Client: Which surface of the target does this antibody Fv cover?

Consultant: Mainly a helix with basic and hydrophobic side chains, plus the nearby N-terminus and a strand, on an archaeal ArnR1-like winged helix-turn-helix domain-containing protein. All structures and binding effects here are computed, not measured.

Client: The target sequence is: MRIISDILSVILDEGETNKTTLLHRANLDSRLLNKYLSRLCNAGLIEVENRKGKMSVRITDKGTRFIVLYKELRQMVNGKVEAVKDSTNKARKNI

The starting heavy and light chains, each numbered sequentially, are: VH: QVQLQESGAELMKPGASVKLSCKTSGYKSSRLQIEWLKQRPGHGLEWVGEITDYLGDIKYNEKFKGRATFTADTSSNMAYMQLSSLTTEDSAIYYCARKIGGLFDVAAYWGQGTSVTVSS VL: DIVMTQSPSSLSVSAGEKVTLSCKSSQSVYDSYLGINDLAWYQQKPGQAPKLLIYGGSTRYSGVPDRFTGSGSGTDFTLTISSVQAEDLAVYYCQNYHSDVYTFGAGTKLELK

Computed backbone of the complex, before any changes:
């Protein structure tokens, strides 16, 4: 899930972007980026348009929501000693 | 609902070229992405490749590279596969398929297949 | 290319029996970035296109009966049919969709005695 969040975060920061920017900022090769762009588009997290040979990529509302939820989940598991006492309840919340 | 309609059976001679078509419907997006697969009698399924038109991405199985050519017309929801330099080993049923949704690259929607027969 | 090896090649069973089909890949099909296995199972009846049964290694596709269970991870995968019915007679294929070239096993043919 981290690579998904990284790609979506670059798109969110850029607004509308292209594959060249994504390759550089996400530090991915072209095959790997195409694999995840296809999957992200199929999941409805991004929209891709290709007009006159120019590709543009933007994040959807669903994709923005995904980033927010992912950051919340990461904060819940990122290592607070206090959280150990609530581990059972937190597992149910994560569903 | 997603449906794929493939072109009719083809009877071909060795050395010829064939162009198969796949019309999709029930998909609301201009995001055309089609898998092509081959199945010979008595052999399993073989992936020929994929066209992801909206990414400008075409992937070929190396076995077919140089002989298979994928094209698409997003405005009519049509995908095409041309296979050149036909041999009897190209006699098969060819399927077009679309992926399920989500983060998975698995084909869930299949055409009924196009039979290609190559005989000398 | 990832080679998918299915066993057995064919299987003859009585109705109501439990069957287990094996699929092994030459390389791991685990996507560590997504935390999922890029492995699918298909059912193909004579004269029909394949039908998706299982994806992600263990997730049943919509409408697939509970008697079909996918399990395993990495390189070793299993399709289990808990109580075979007459309509389950088919060829079963596993598929890798992890690499740039998607590959299928040779299939397992399931027959009734």
């Amino acid at each position: 899930m981290r690579i998904i969040s990284d790609i979506l975060s670059v798109i969110l920061d850029e607004g509308e972007t292209n594959k060249t920017t994504l390759l550089h900022r996400a530090n991915l090769d072209s095959r790997l980026l195409n694999k995840y762009l296809s999957r992200l588009c199929n999941a409805g997290l991004i929209e891709v348009e290709n007009r006159k040979g120019k590709m543009s990529v933007r994040i959807t509302d669903k994709g923005t929501r995904f980033i927010v939820l992912y950051k919340e989940l990461r904060q819940m598991v990122n290592g607070k000693v206090e959280a150990v006492k609530d581990s059972t309840n937190k597992a149910r919340k994560n569903i | 609902q997603v449906q794929l309609q493939e072109s009719g059976a083809e009877l071909m001679k060795p050395g010829a070229s064939v162009k198969l078509s796949c019309k999709t419907s029930g998909y609301k997006s201009s995001r055309l992405q089609i898998e092509w697969l081959k199945q010979r009698p008595g052999h399993g399924l073989e992936w020929v490749g994929e066209i992801t038109d909206y990414l400008g991405d075409i992937k070929y199985n190396e076995k077919f590279k140089g002989r298979a050519t994928f094209t698409a017309d997003t405005s009519s929801n049509m995908a095409y596969m041309q296979l050149s330099s036909l041999t009897t080993e190209d006699s098969a049923i060819y399927y077009c398929a679309r992926k399920i949704g989500g983060l998975f690259d698995v084909a869930a929607y299949w055409g009924q297949g196009t039979s290609v027969t190559v005989s000398s | 290319d990832i080679v998918m090896t299915q066993s057995p090649s064919s299987l003859s069973v009585s109705a109501g029996e439990k069957v287990t089909l094996s699929c092994k890949s030459s390389q791991s099909v685990y996507d560590s970035y997504l935390g999922i296995n890029d492995l699918a199972w298909y059912q193909q009846k004579p004269g029909q296109a394949p039908k998706l049964l299982i994806y992600g290694g263990s997730t049943r596709y919509s409408g697939v009966p509970d008697r079909f269970t996918g399990s395993g991870s990495g390189t070793d995968f299993t399709l289990t049919i808990s109580s075979v019915q007459a309509e389950d007679l088919a060829v079963y294929y596993c598929q890798n969709y992890h690499s740039d070239v998607y590959t299928f096993g040779a299939g397992t043919k399931l027959e009734l005695k």

Light D31 forms a salt bridge with target K35 and a hydrogen bond with Y36. True or false: light D31L would boost affinity.

Consultant: False; predicted affinity goes down, and no reliable binding arrangement emerges. Leucine can make neither polar interaction, which probably explains the loss.

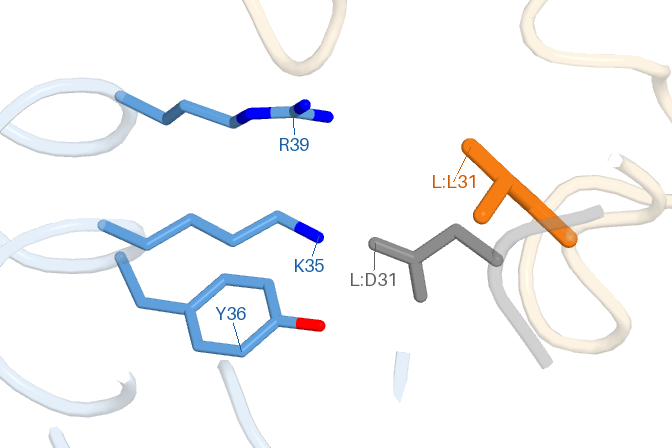
Light D31L overlaid on the earlier pose, with the old side chain gray, the new orange, and target K35, Y36 and R39 blue. Each close-up shows one of several predicted models, with close polar atoms joined by dashes; the text goes by what most predictions agree on, which may be fewer bonds.

Client: Heavy D105 salt-bridges target R39, while light Y33 touches target I3 and Y36 and bonds backbone to backbone with M1. Does heavy D105E with light Y33W improve binding?

Consultant: No, a predicted regression. The complex becomes uncertain, and this mutant cannot separate the two edits.

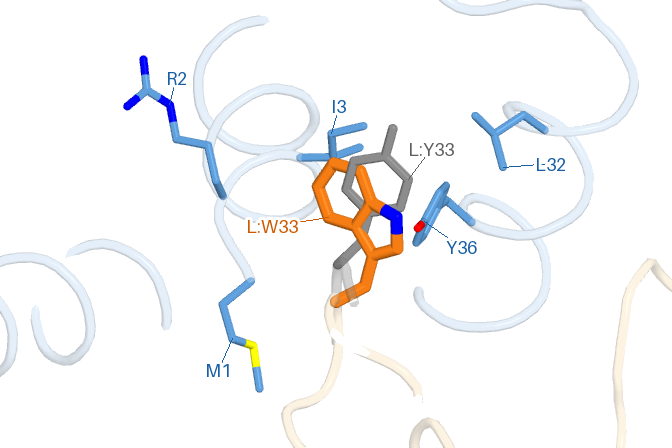
Light Y33W beside target M1, I3 and Y36.

Client: Heavy G102 shares a backbone hydrogen bond with target N42. Is G102A an upgrade over the running best?

Consultant: No, it's a modelled downgrade, with no dependable contacts to show why.

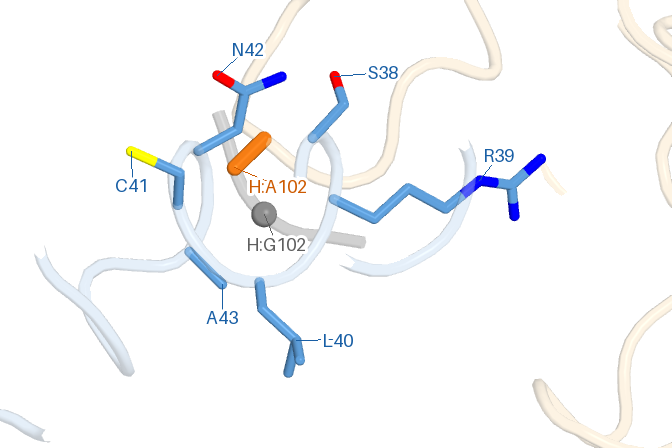
Heavy G102A overlaid on the earlier pose near target N42 and A43.

Client: Is binding worse after light D31I replaces the partner of target K35 and Y36?

Consultant: Yes, it's expected to bind worse. Placement is unclear, but another hydrocarbon likely suits this charged patch poorly.

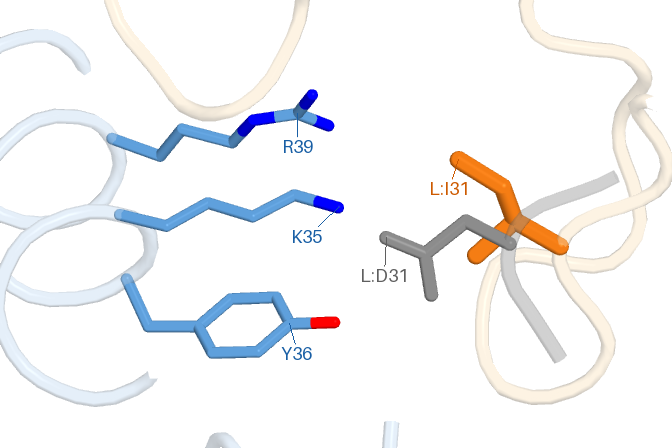
Light D31I overlaid on the earlier pose near target K35, Y36 and R39.

Client: True or false: heavy D105N with light D31E, changing the respective partners of target R39 and K35, would boost affinity.

Consultant: False; computed affinity falls, without a settled pose. Removing one charge or lengthening the other's reach could be responsible.

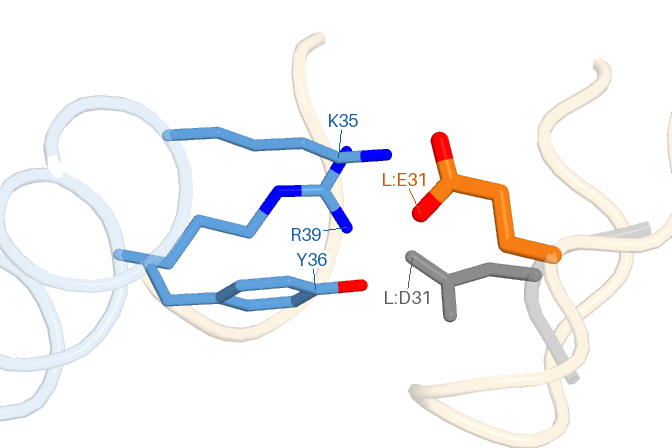
Light D31E overlaid on the earlier pose near target K35, Y36 and R39.

Client: Does heavy G102Q, at the backbone contact with target N42, improve binding?

Consultant: No; predicted binding is neither better nor worse, so glycine stays. Glutamine only grazes target R39, N42 and A43. Since it is larger than alanine, size alone cannot explain alanine's result.

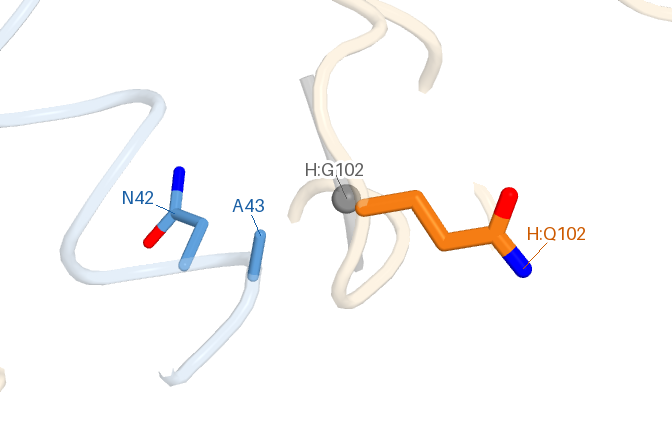
Heavy G102Q beside target N42 and A43.

Client: Heavy D105 lies against target R39 and pairs with its charge. Is D105E alone an upgrade?

Consultant: No, it's a predicted sideways move, and isn't kept. Glutamate preserves the salt bridge, which may suffice. That points to light Y33W, or the combination, for their earlier joint loss.

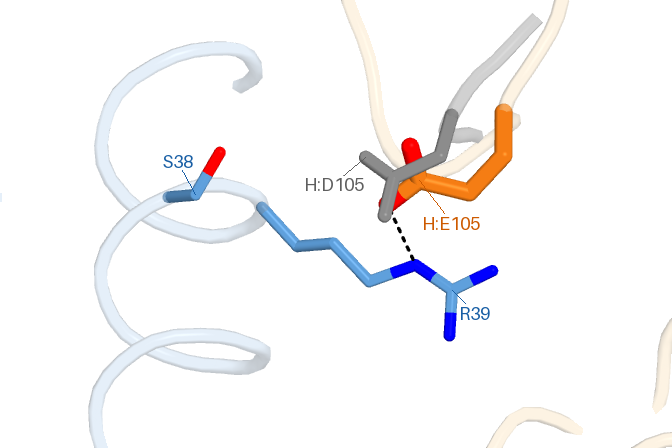
Heavy D105E beside target S38 and R39.

Client: Is binding worse after light D31F puts a ring in place of the acid contacting target K35 and Y36?

Consultant: Yes, modelled binding is worse, and the pose is unresolved. Aromatic bulk apparently cannot replace those polar bonds.

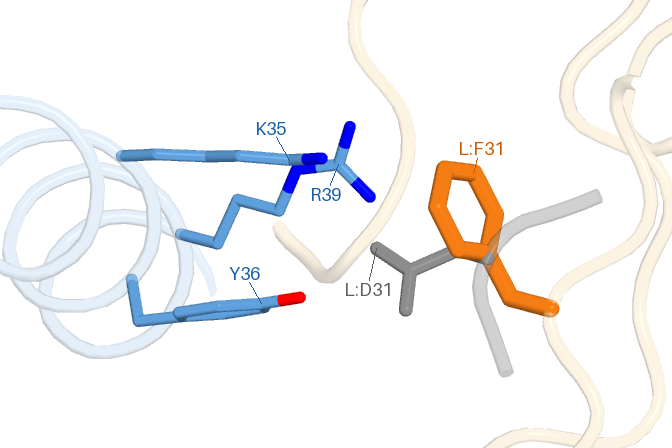
Light D31F overlaid on the earlier pose near target K35, Y36 and R39.

Client: Heavy Y54 rests against target C41 and V48. True or false: Y54L would boost affinity.

Consultant: False; predicted affinity drops. No trustworthy pose results, but a flat ring may cover this patch better than a branched side chain.

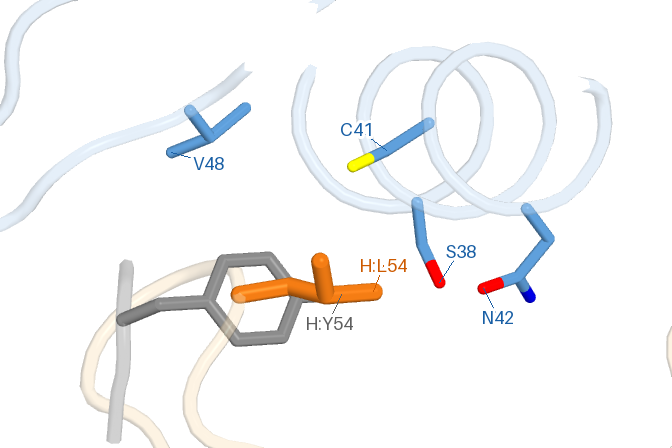
Heavy Y54L beside target C41 and V48.

Client: Does light D31N, swapping the acid at target K35 and Y36 for an amide, improve binding?

Consultant: No, a computed regression, with uncertain placement. Asparagine has similar size and can hydrogen-bond, so the negative charge is probably what matters.

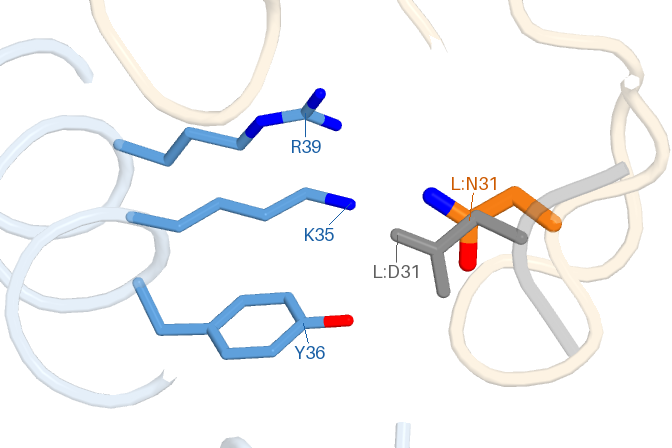
Light D31N overlaid on the earlier pose near target K35, Y36 and R39.

Client: Heavy L103 nestles against target R39, L40 and A43, with its backbone bonded to R39. Is L103F an upgrade?

Consultant: Yes, it's a predicted upgrade and becomes the running best. Phenylalanine keeps those contacts and also reaches target I4 and L45. Filling this hydrophobic pocket seems to outweigh a lost salt bridge between light D38 and target R39.

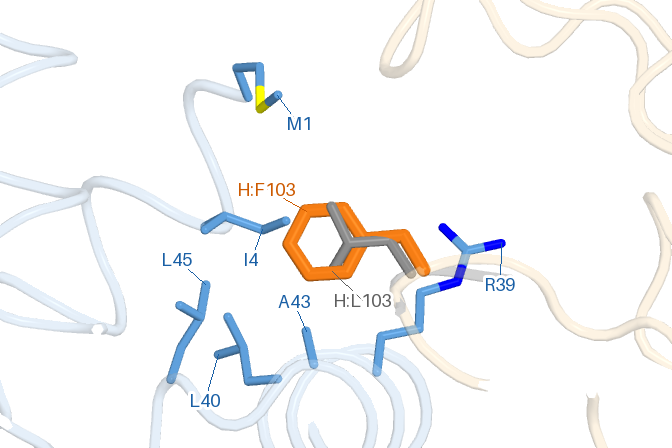
Heavy L103F among target I4, R39, L40, A43 and L45.

Client: Heavy R31 touches target C41, bonds to its backbone and now salt-bridges E47. Is binding worse after heavy R31K?

Consultant: No, it's expected to bind about the same, so arginine stays. Lysine keeps only the C41 contacts, suggesting that this salt bridge adds little.

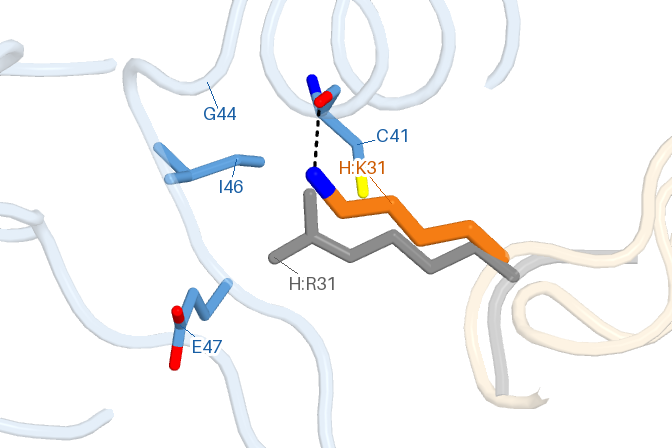
Heavy R31K beside target C41 and E47.

Client: Light Y33 currently leans on target I3 and Y36. True or false: Y33D would boost affinity.

Consultant: True, modelled affinity goes up, making this mutant the running best. Aspartate touches target M1 and Y36, and both its backbone and side chain hydrogen-bond to M1's backbone. A small acid plausibly suits the exposed backbone donors at the start of a helix.

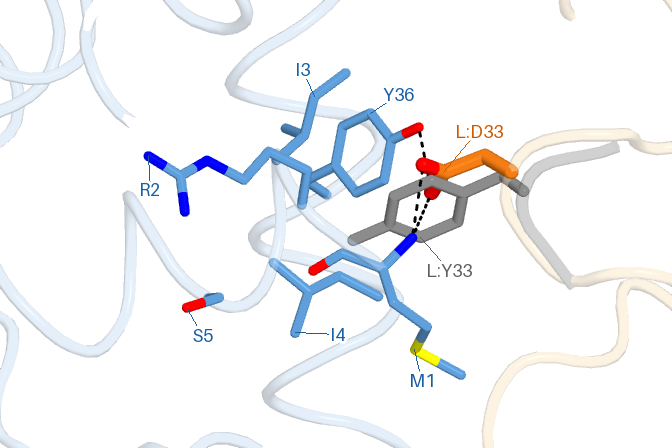
Light Y33D beside target M1, R2, I3 and Y36.

Client: Light L34 now just brushes target M1, I4 and R39. Does L34Y improve binding?

Consultant: No, a predicted regression. Tyrosine settles against target M1, a contact that doesn't explain the loss.

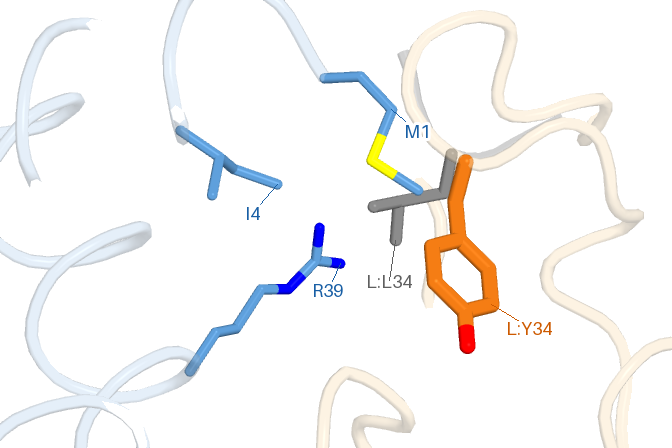
Light L34Y beside target M1, I4 and R39.

Client: Heavy L55 sits among target N34, L37, S38, V48 and M55. Is L55Q an upgrade?

Consultant: No, it's a large predicted downgrade. That packing gives way to a backbone hydrogen bond with target N50, and heavy R31, Q33 and D57 also lose contacts. The polar substitution likely removes a hydrophobic anchor.

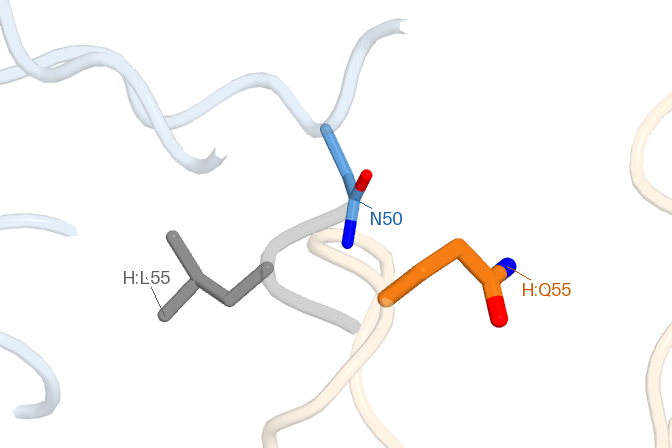
Heavy L55Q near target N50, with the old binder overlaid on the new pose.

Client: Heavy F103 fills the pocket around target L40, and heavy D105 pairs with target R39. Is binding worse after F103L with D105I?

Consultant: Yes, computed binding is far worse, with no convincing pose. Giving up the ring and the charge may both hurt, though their shares are unknown.

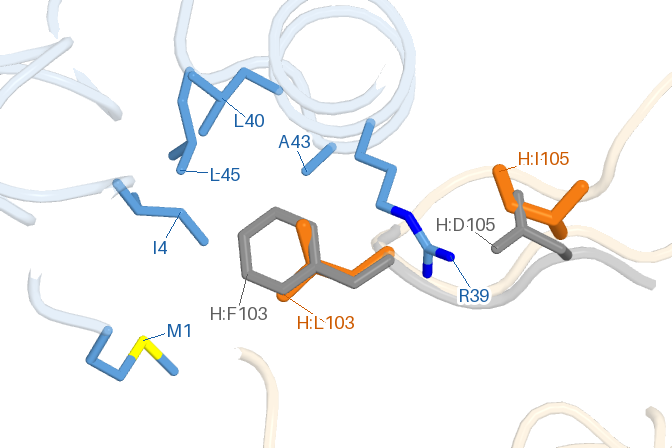
Heavy F103L and D105I near target I4, R39, L40 and L45.

Client: True or false: heavy Y54F, trimming the tyrosine on target C41 and V48, would boost affinity.

Consultant: False; predicted affinity stays level, and tyrosine remains. Both contacts survive. Given leucine's result, the ring seems to matter more than the hydroxyl.

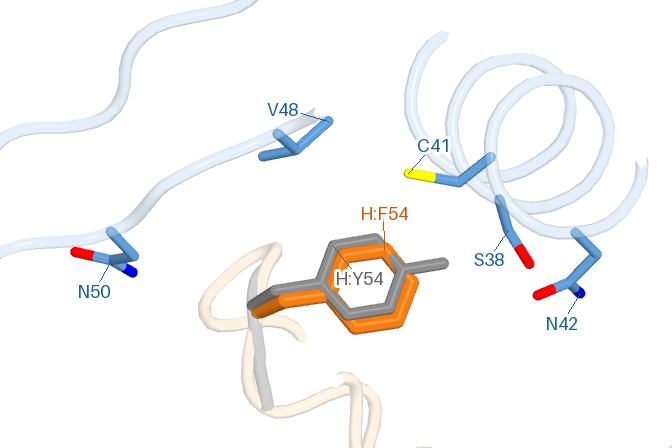
Heavy Y54F beside target C41 and V48.

Client: Heavy R31 touches target C41 and bonds to its backbone, while heavy G101 skims target N42. Does heavy R31E with G101R improve binding?

Consultant: Yes, a predicted improvement, and both carry forward. Glutamate still touches C41 without the hydrogen bond, and the new arginine only skims N42. Elsewhere, heavy K28 gains a salt bridge to target E47, heavy R98 bonds to target N42, and light L34 meets target R39. The benefit may be indirect, and neither edit can take sole credit.

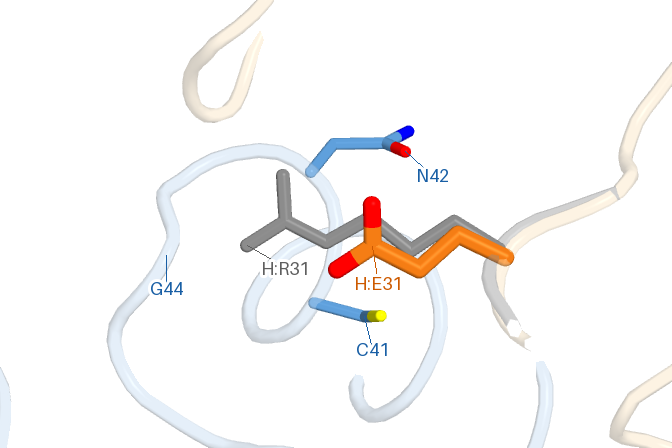
Heavy R31E beside target C41, N42 and G44.

Client: Which design is best overall?

Consultant: The one carrying heavy R31E, G101R and L103F with light Y33D. It is predicted to bind far better than the start, with moderate confidence in its interface. Its sequence is: VH: QVQLQESGAELMKPGASVKLSCKTSGYKSSELQIEWLKQRPGHGLEWVGEITDYLGDIKYNEKFKGRATFTADTSSNMAYMQLSSLTTEDSAIYYCARKIRGFFDVAAYWGQGTSVTVSS VL: DIVMTQSPSSLSVSAGEKVTLSCKSSQSVYDSDLGINDLAWYQQKPGQAPKLLIYGGSTRYSGVPDRFTGSGSGTDFTLTISSVQAEDLAVYYCQNYHSDVYTFGAGTKLELK

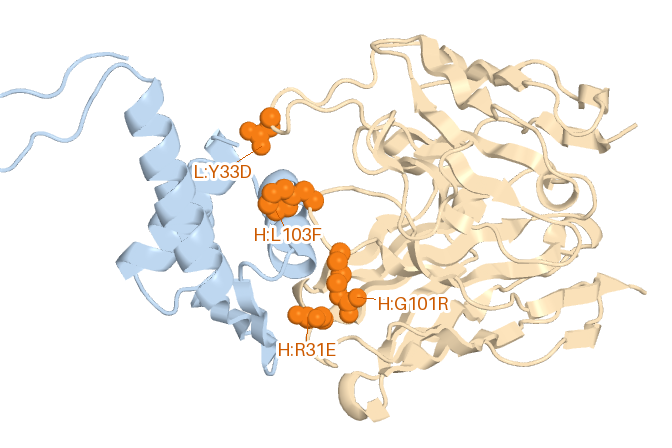
The final complex, with the target pale blue, the binder pale orange and side chains that differ from the start as orange spheres.

Client: What does this target want from a binder?

Consultant: The predictions favor hydrophobic anchors on the heavy chain: phenylalanine at 103 in the pocket around target L40, leucine at 55 against target L37, and an aromatic ring at 54 over target C41 and V48.

Around them, they favor acids: aspartate at light 33 for the target's N-terminal backbone, either acid at heavy 105 for target R39, and aspartate at light 31, which pairs with target K35 initially and R39 in the final design. Heavy E31 and R101 are supported only as a pair.

They argue against neutralizing light D31, making heavy L55 polar or replacing either anchoring ring with leucine, and against alanine at heavy 102 or tyrosine at light 34.